Interviewer: The target is a Mov34/MPN/PAD-1 family protein from Paenibacillus abyssi, possibly just one domain of it.

Target sequence: MNKSAAFTSQHSDIHITSAAFGQLSRYCQSGFPFEACGILTGPAQALSGTAAIITDIRPVKNISRHPEQSFVFDPMEWVKTFYDIKKNQQQIVGLFHSHPGGTAGPSIADLAGFPNGLDTTYWIVSLSLSKSPAVYAYRFVEGHFSPLMFTQISV

The starting binder, a 79-residue minibinder: VDYAELADDAVERLFSGLDDDERDDLDVTYEDVDDTNAYIPIKPDNSDQVLTFLFELADDDDGDARFELVSWFINNLDQ

Predicted starting complex, target first:
Amino acid sequence: MNKSAAFTSQHSDIHITSAAFGQLSRYCQSGFPFEACGILTGPAQALSGTAAIITDIRPVKNISRHPEQSFVFDPMEWVKTFYDIKKNQQQIVGLFHSHPGGTAGPSIADLAGFPNGLDTTYWIVSLSLSKSPAVYAYRFVEGHFSPLMFTQISV
Amino acid sequence: VDYAELADDAVERLFSGLDDDERDDLDVTYEDVDDTNAYIPIKPDNSDQVLTFLFELADDDDGDARFELVSWFINNLDQ
């Protein structure tokens, strides 16, 4: 039996629907000046090498003691969210959080909110008072965040 | 101190948002419960993944010990 393939090795291309992209942007903006966070999901895929598709955002309450510059998932909401993802035959495609200060890149503090070694993608929604939020995606490989290309698709 | 009882309290906190059917659909076993840590894996029925919470033993302001959440991680299950 071949060893289990990691999510990021199975899905080098990521798509996000326009509806999910809009929901992500609006949800994160509505949380200003606090960091919003949660899970990006889509239909489970059986075939290696196909694009993973984000169709849903699944917010999780931020219980950080410093919510303007860090996030911590509410563990009770995370258990419920994880259960719902699996019950609905969805897969985790990414984890998201917002940067109310407008920075694009992940920080060491962001790693504390997401455990190291989770095989998923990491999405940052950079907020701005003067323009629409900007969305950035990353892989975490060998101790480094590396930019990840994604494609917004129509329904 | 009964560390199993403290771990039970931590599990009840995690499950506070689940109904009885949801709780019945989850496999929970305590792993590595001792005077320092508790690992609490959460596996929904038929899931290809396990969500594990790591707790560390801490005193609260009244000096009562309880497990406090430190981290979580997800592992894929072999098929």

Where does it sit?

Designer: Mainly on a target helix bearing Pro75, Trp78, Val79, Lys80, Phe82, Tyr83 and Lys86, with Phe73 and Pro115 in nearby loops. All structures and binding outcomes here are computed, not measured.

Interviewer: Take a binder with aspartate in place of Ser16, asparagine in place of Asp48 and tyrosine in place of Phe53. Tighter or looser?

Designer: Far looser, by prediction, with no reliable placement. Of the two loop residues, Ser16 only grazes the target, while Asp48 forms a salt bridge with target Lys86 that asparagine cannot. Phe53, on strand 3, lies against target Pro75, Trp78 and Val79, a greasy patch that may not suit a hydroxyl.

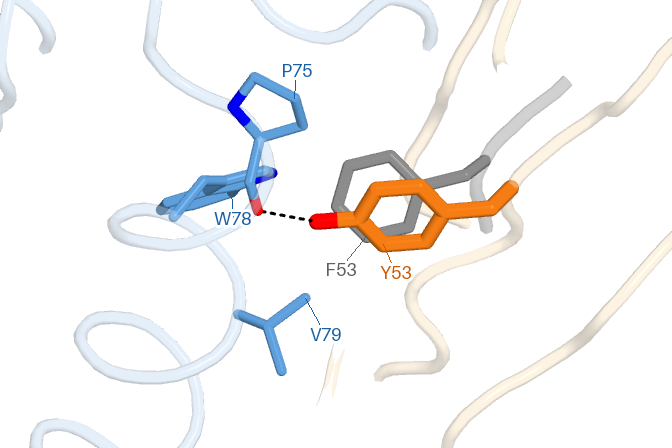
Tyrosine in place of Phe53 beside target Pro75, Trp78 and Val79, with the old side chain gray, the new orange and target residues blue. Only one of the repeated predictions is pictured each time, with dashes for its possible hydrogen bonds; some don't hold up in repeat predictions, and the text doesn't count them.

Interviewer: How do phenylalanine in place of Leu14, glutamine in place of Leu18 and alanine in place of Leu26 affect complex formation?

Designer: It is predicted to be strongly disfavored. Leu14 in helix 1 covers target Pro75 and Val79, loop residue Leu18 meets target Lys80, and Leu26 in strand 1 meets target Tyr83. No dependable complex emerges, so I can't apportion blame.

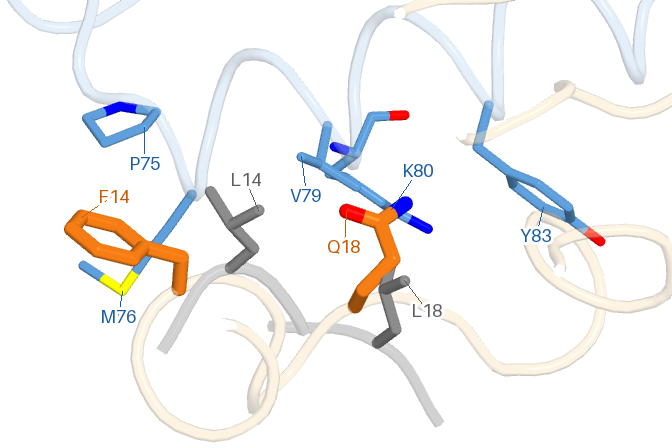
Phenylalanine in place of Leu14 and glutamine in place of Leu18, overlaid on the earlier pose near target Pro75, Val79 and Lys80.

Interviewer: Does the binder gain or lose affinity with lysine in place of Pro44, leucine in place of Asp48 and valine in place of Gln49?

Designer: It loses much predicted affinity, and its position becomes uncertain. All three original residues engage target Lys86: Pro44 from strand 2 by packing, Asp48 by charge, Gln49 from strand 3 by a hydrogen bond. Replacing both polar partners and adding a positive charge plausibly makes that lysine unwelcome.

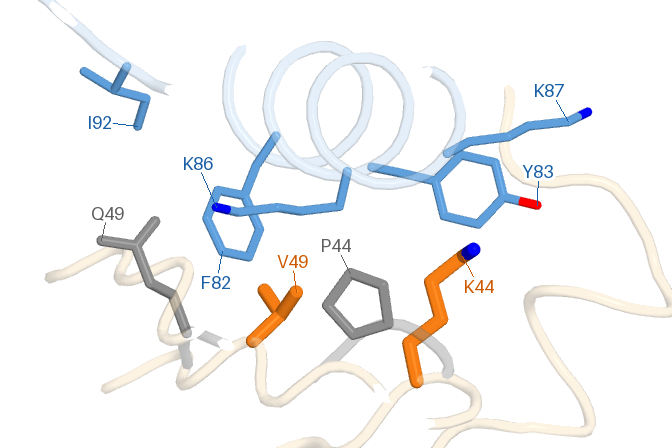
Lysine in place of Pro44 and valine in place of Gln49, overlaid on the earlier pose near target Phe82, Tyr83 and Lys86.

Interviewer: And aspartate in place of Gly17 with alanine in place of Phe53?

Designer: Modeled binding is far looser, without a trustworthy pose. Gly17, in a loop, has no lasting target contact. Alanine probably leaves a hollow where the ring covers target Pro75, Trp78 and Val79.

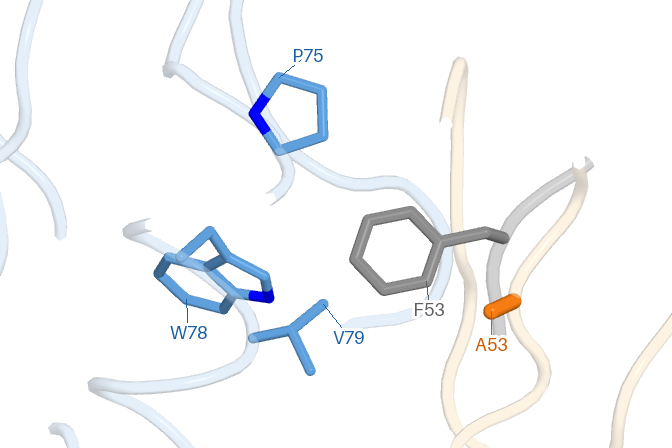
Alanine in place of Phe53, with target Pro75, Trp78 and Val79.

Interviewer: What about tyrosine in place of Leu14, tryptophan in place of Pro44 and leucine in place of Gln49?

Designer: Complex formation is computed to be much less favorable. Tyr14 keeps target Pro75 but loses Val79, and Leu49 keeps target Phe82 but loses Lys86, hydrogen bond included. Trp44 meets the same target residues as proline: Phe82, Tyr83 and Lys86. New contacts from binder Phe15 and Leu18 apparently don't compensate.

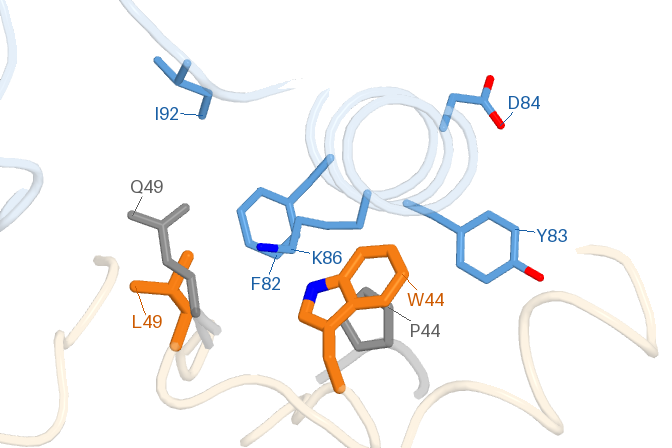
Tryptophan in place of Pro44 and leucine in place of Gln49, with target Phe82, Tyr83 and Lys86.

Interviewer: What happens to affinity with arginine in place of Phe53, phenylalanine in place of Leu69 and leucine in place of Ser71?

Designer: It is expected to fall sharply, and no convincing complex forms. On strand 4, Leu69 touches target Pro75, while Ser71 has no regular partner. Arginine would bring charge into Phe53's nonpolar patch, a likely cost.

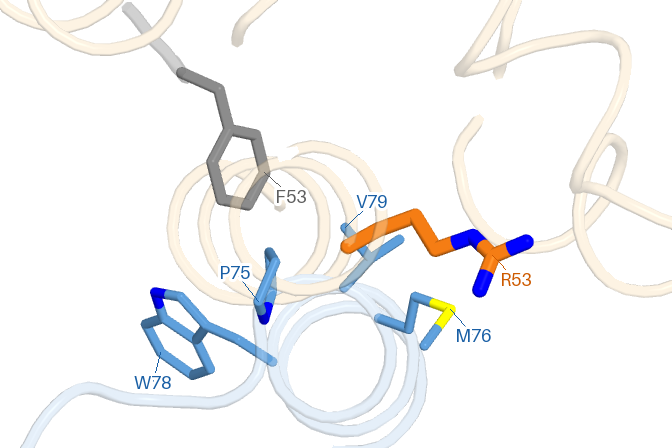
Arginine in place of Phe53, overlaid on the earlier pose near target Pro75, Trp78 and Val79.

Interviewer: Is binding tighter or looser with phenylalanine in place of Gln49 and asparagine in place of Asp78?

Designer: Looser, the prediction says. Phe49 still meets target Phe82 but cannot hydrogen-bond to Lys86. The binder shifts, and despite some new contacts, its Pro44 and Asp48 also let go of that lysine. Binder position 78, in a loop, has no steady contact either way, so I suspect the lost glutamine.

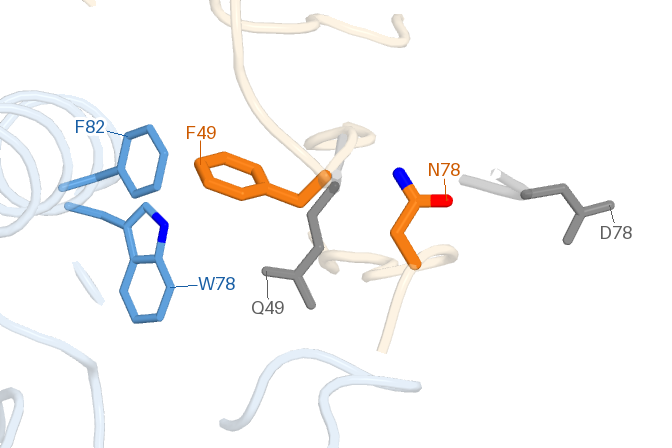
Phenylalanine in place of Gln49 and asparagine in place of Asp78, with the old binder overlaid on the new pose near target Trp78 and Phe82.

Interviewer: How does the complex fare with alanine in place of Leu14 and glutamate in place of Leu26?

Designer: It is heavily disfavored in the model, with no credible arrangement. Alanine probably can't span target Pro75 and Val79, and glutamate puts charge where leucine lies against target Tyr83. Either could be responsible.

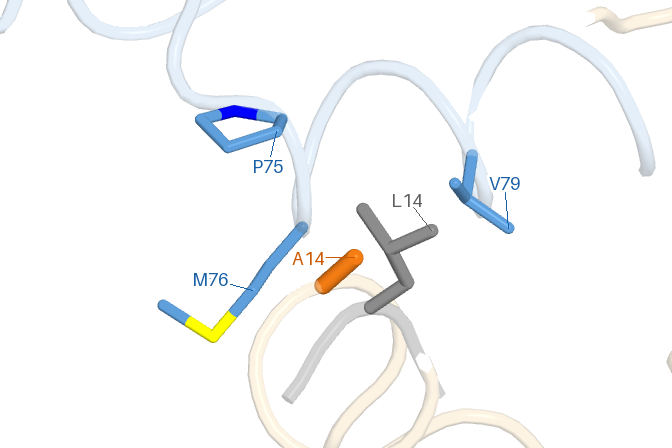
Alanine in place of Leu14, overlaid on the earlier pose near target Pro75, Met76 and Val79.

Interviewer: Does aspartate in place of Gly17 with alanine in place of Val50 gain or lose affinity?

Designer: It gains predicted affinity and replaces the start as the best design so far, so both substitutions carry forward. Asp17 just brushes target Met76 and Lys80, and position 50, on strand 3, grazes target Phe82 as before. Attraction to the lysine might help, but these faint contacts explain little. Asp17 being acceptable here does point to Ala53 as the trouble in their earlier pairing.

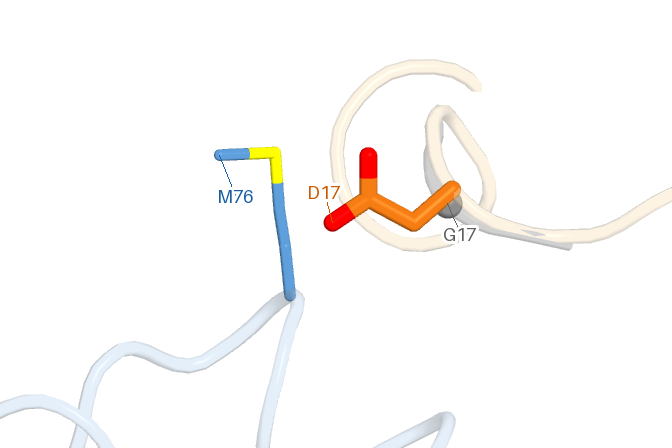
Aspartate in place of Gly17, with target Met76.

Interviewer: Now add glutamine in place of Tyr3, valine in place of Ala38 and leucine in place of Glu68.

Designer: Predicted binding is looser than for the best design so far. These positions, in helix 1, strand 2 and strand 4, have no lasting hold on the target before or after, so contacts don't explain it.

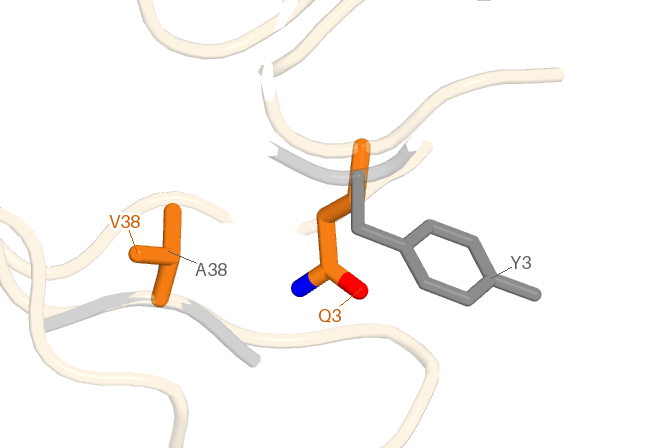
Glutamine in place of Tyr3 and valine in place of Ala38, with no target residue near enough to show.

Interviewer: What do arginine in place of Ile42, phenylalanine in place of Ser47 and alanine in place of Leu51 do to complex formation?

Designer: They are predicted to hinder it severely, leaving the pose unresolved. Ile42 in strand 2 skims target Val79 and Phe82, and loop residue Ser47 skims target Lys86. Leu51, on strand 3, rests against target Trp78 and Phe82. Shrinking it while introducing charge nearby could spoil that hydrophobic fit.

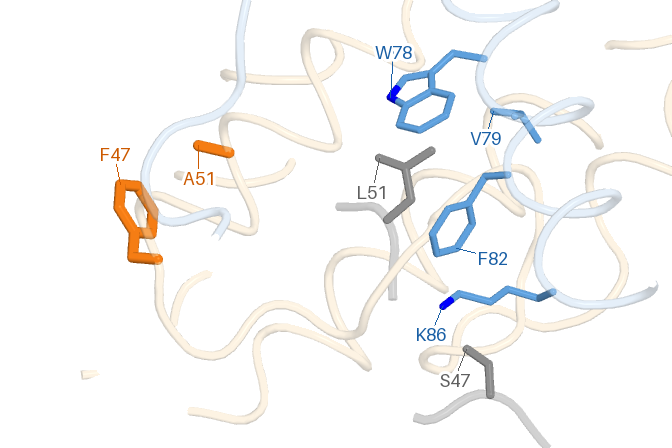
Alanine in place of Leu51 and phenylalanine in place of Ser47, overlaid on the earlier pose near target Trp78, Phe82 and Lys86.

Interviewer: Does affinity rise or fall with lysine in place of Arg13 and tyrosine in place of Leu26?

Designer: Computed affinity falls. Lys13, in helix 1, loses arginine's faint touch on target Met76. Tyr26 keeps target Tyr83 and adds Val79. Other contacts appear too, but binder Leu14, Leu18 and Glu22 come off target Val79, Lys80 and Tyr83 respectively. The larger ring may displace its neighbors.

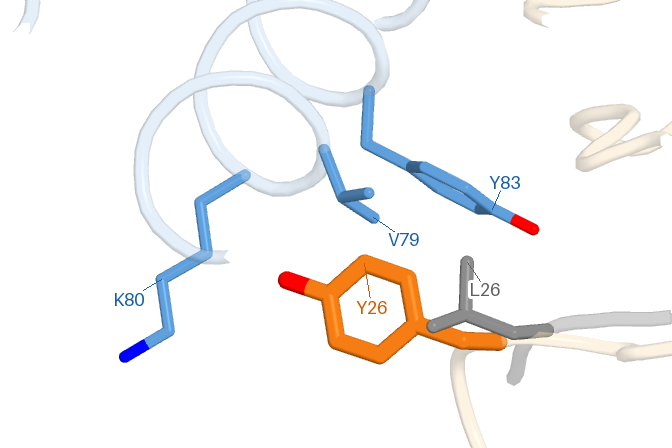
Tyrosine in place of Leu26, with the old binder overlaid on the new pose near target Val79, Lys80 and Tyr83.

Interviewer: Tighter or looser with glutamate in place of Leu18, isoleucine in place of Leu51 and aspartate in place of Trp72?

Designer: Far looser, as modeled. Glu18 gives up target Lys80 despite its opposite charge, while Ile51 adds target Val79. Trp72, on strand 4, lies against target Phe73, Trp78 and Pro115. Aspartate keeps Pro115 and makes hydrogen bonds to target Trp78 and Asn116, but loses Phe73. The binder shifts, pulling its Leu14 and Phe15 off target Val79. The new polar bonds seem a poor trade for nonpolar coverage.

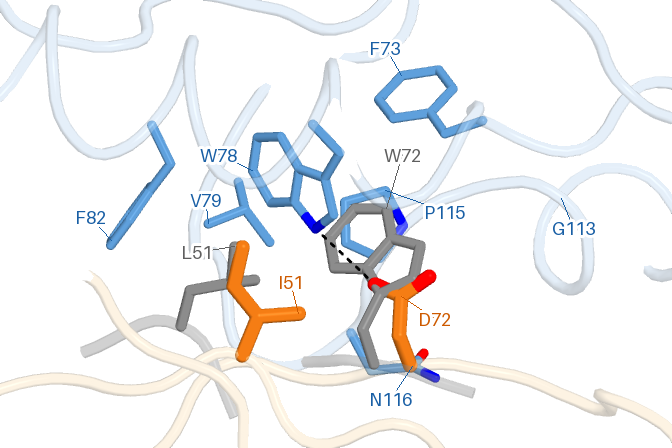
Aspartate in place of Trp72 and isoleucine in place of Leu51, with target Phe73, Trp78, Phe82, Pro115 and Asn116.

Interviewer: And complex formation with isoleucine in place of Leu14, tryptophan in place of Leu18 and histidine in place of Phe53?

Designer: It is expected to suffer greatly, with no settled placement. The original residues together cover target Pro75, Trp78, Val79 and Lys80. Different branching, extra bulk and a more polar ring could each disturb that fit.

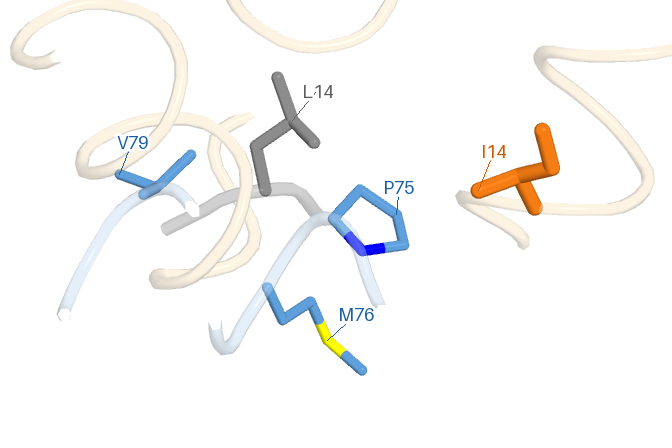
Isoleucine in place of Leu14, overlaid on the earlier pose near target Pro75, Met76 and Val79.

Interviewer: Is affinity gained or lost with leucine in place of Phe15, arginine in place of Leu54 and valine in place of Leu69?

Designer: Gained, by prediction, making this the best design so far, and all three carry forward. Leu15, in helix 1, touches target Val79 more lightly than phenylalanine does. Val69 keeps target Pro75, and position 54, on strand 3, has no steady partner either way. Smaller side chains may let the surfaces settle, but the contacts don't establish why it improves.

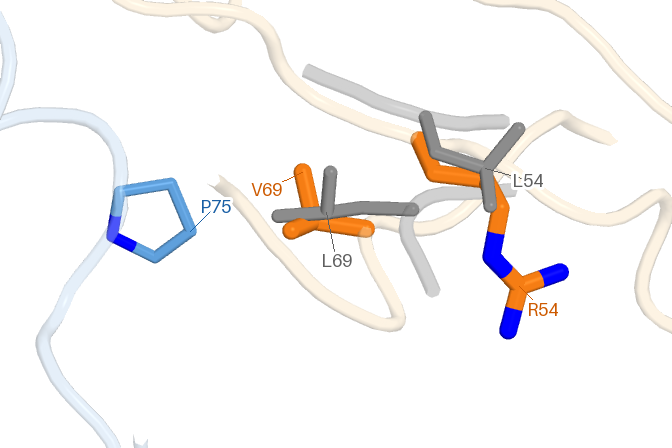
Valine in place of Leu69 and arginine in place of Leu54, with target Pro75.

Interviewer: How tightly does it bind with tryptophan in place of Glu22 and valine in place of Phe53?

Designer: Far more loosely, the model suggests, and without a reliable pose. Glu22, in helix 2, forms a salt bridge with target Lys80 and touches Tyr83, though it sits near the like-charged Asp84. Tryptophan forfeits that bridge, and valine probably underfills Phe53's space.

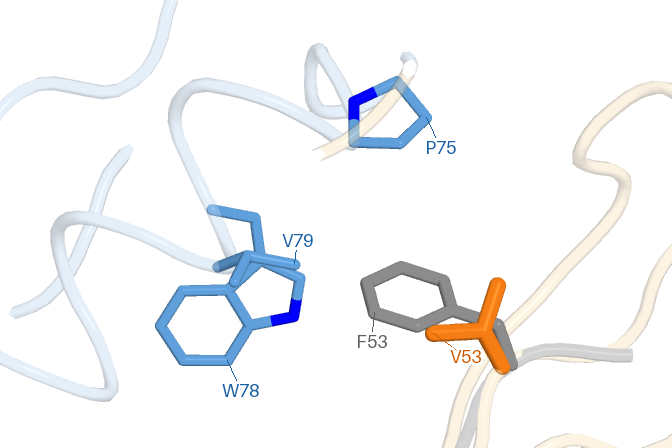
Valine in place of Phe53, overlaid on the earlier pose near target Pro75, Trp78 and Val79.

Interviewer: Which design is best overall?

Designer: The one carrying Leu15, Asp17, Ala50, Arg54 and Val69. It is predicted to bind far better than the start, with a confidently modeled interface.

Its sequence: VDYAELADDAVERLLSDLDDDERDDLDVTYEDVDDTNAYIPIKPDNSDQALTFRFELADDDDGDARFEVVSWFINNLDQ

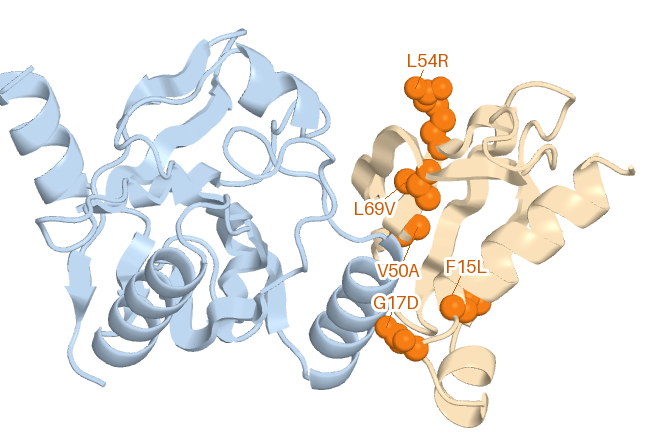
The final complex, with the target pale blue, the binder pale orange and side chains differing from the start as orange spheres.

Interviewer: So what does this target want from a binder?

Designer: The predictions favor a closely fitted nonpolar center. Binder Leu14 and Phe53 cover target Pro75 and Val79, and Leu18 meets Val79 and Lys80. Binder Leu51 lies on target Trp78 and Phe82, Trp72 on target Phe73, Trp78 and Pro115, and Leu26 and Pro44 on target Tyr83.

Around that, they favor polar partners: binder Glu22 for target Lys80, Asp25 for target Tyr83 and Lys87, and Gln49 for target Lys86. Binder positions 15 and 69 accept smaller nonpolar side chains.

They argue against charge, hollows or extra bulk in the center, and against losing Gln49's hydrogen bond. Every design replacing binder Leu14 or Phe53 is predicted to bind far worse, though always alongside other substitutions, so no single residue's share is certain.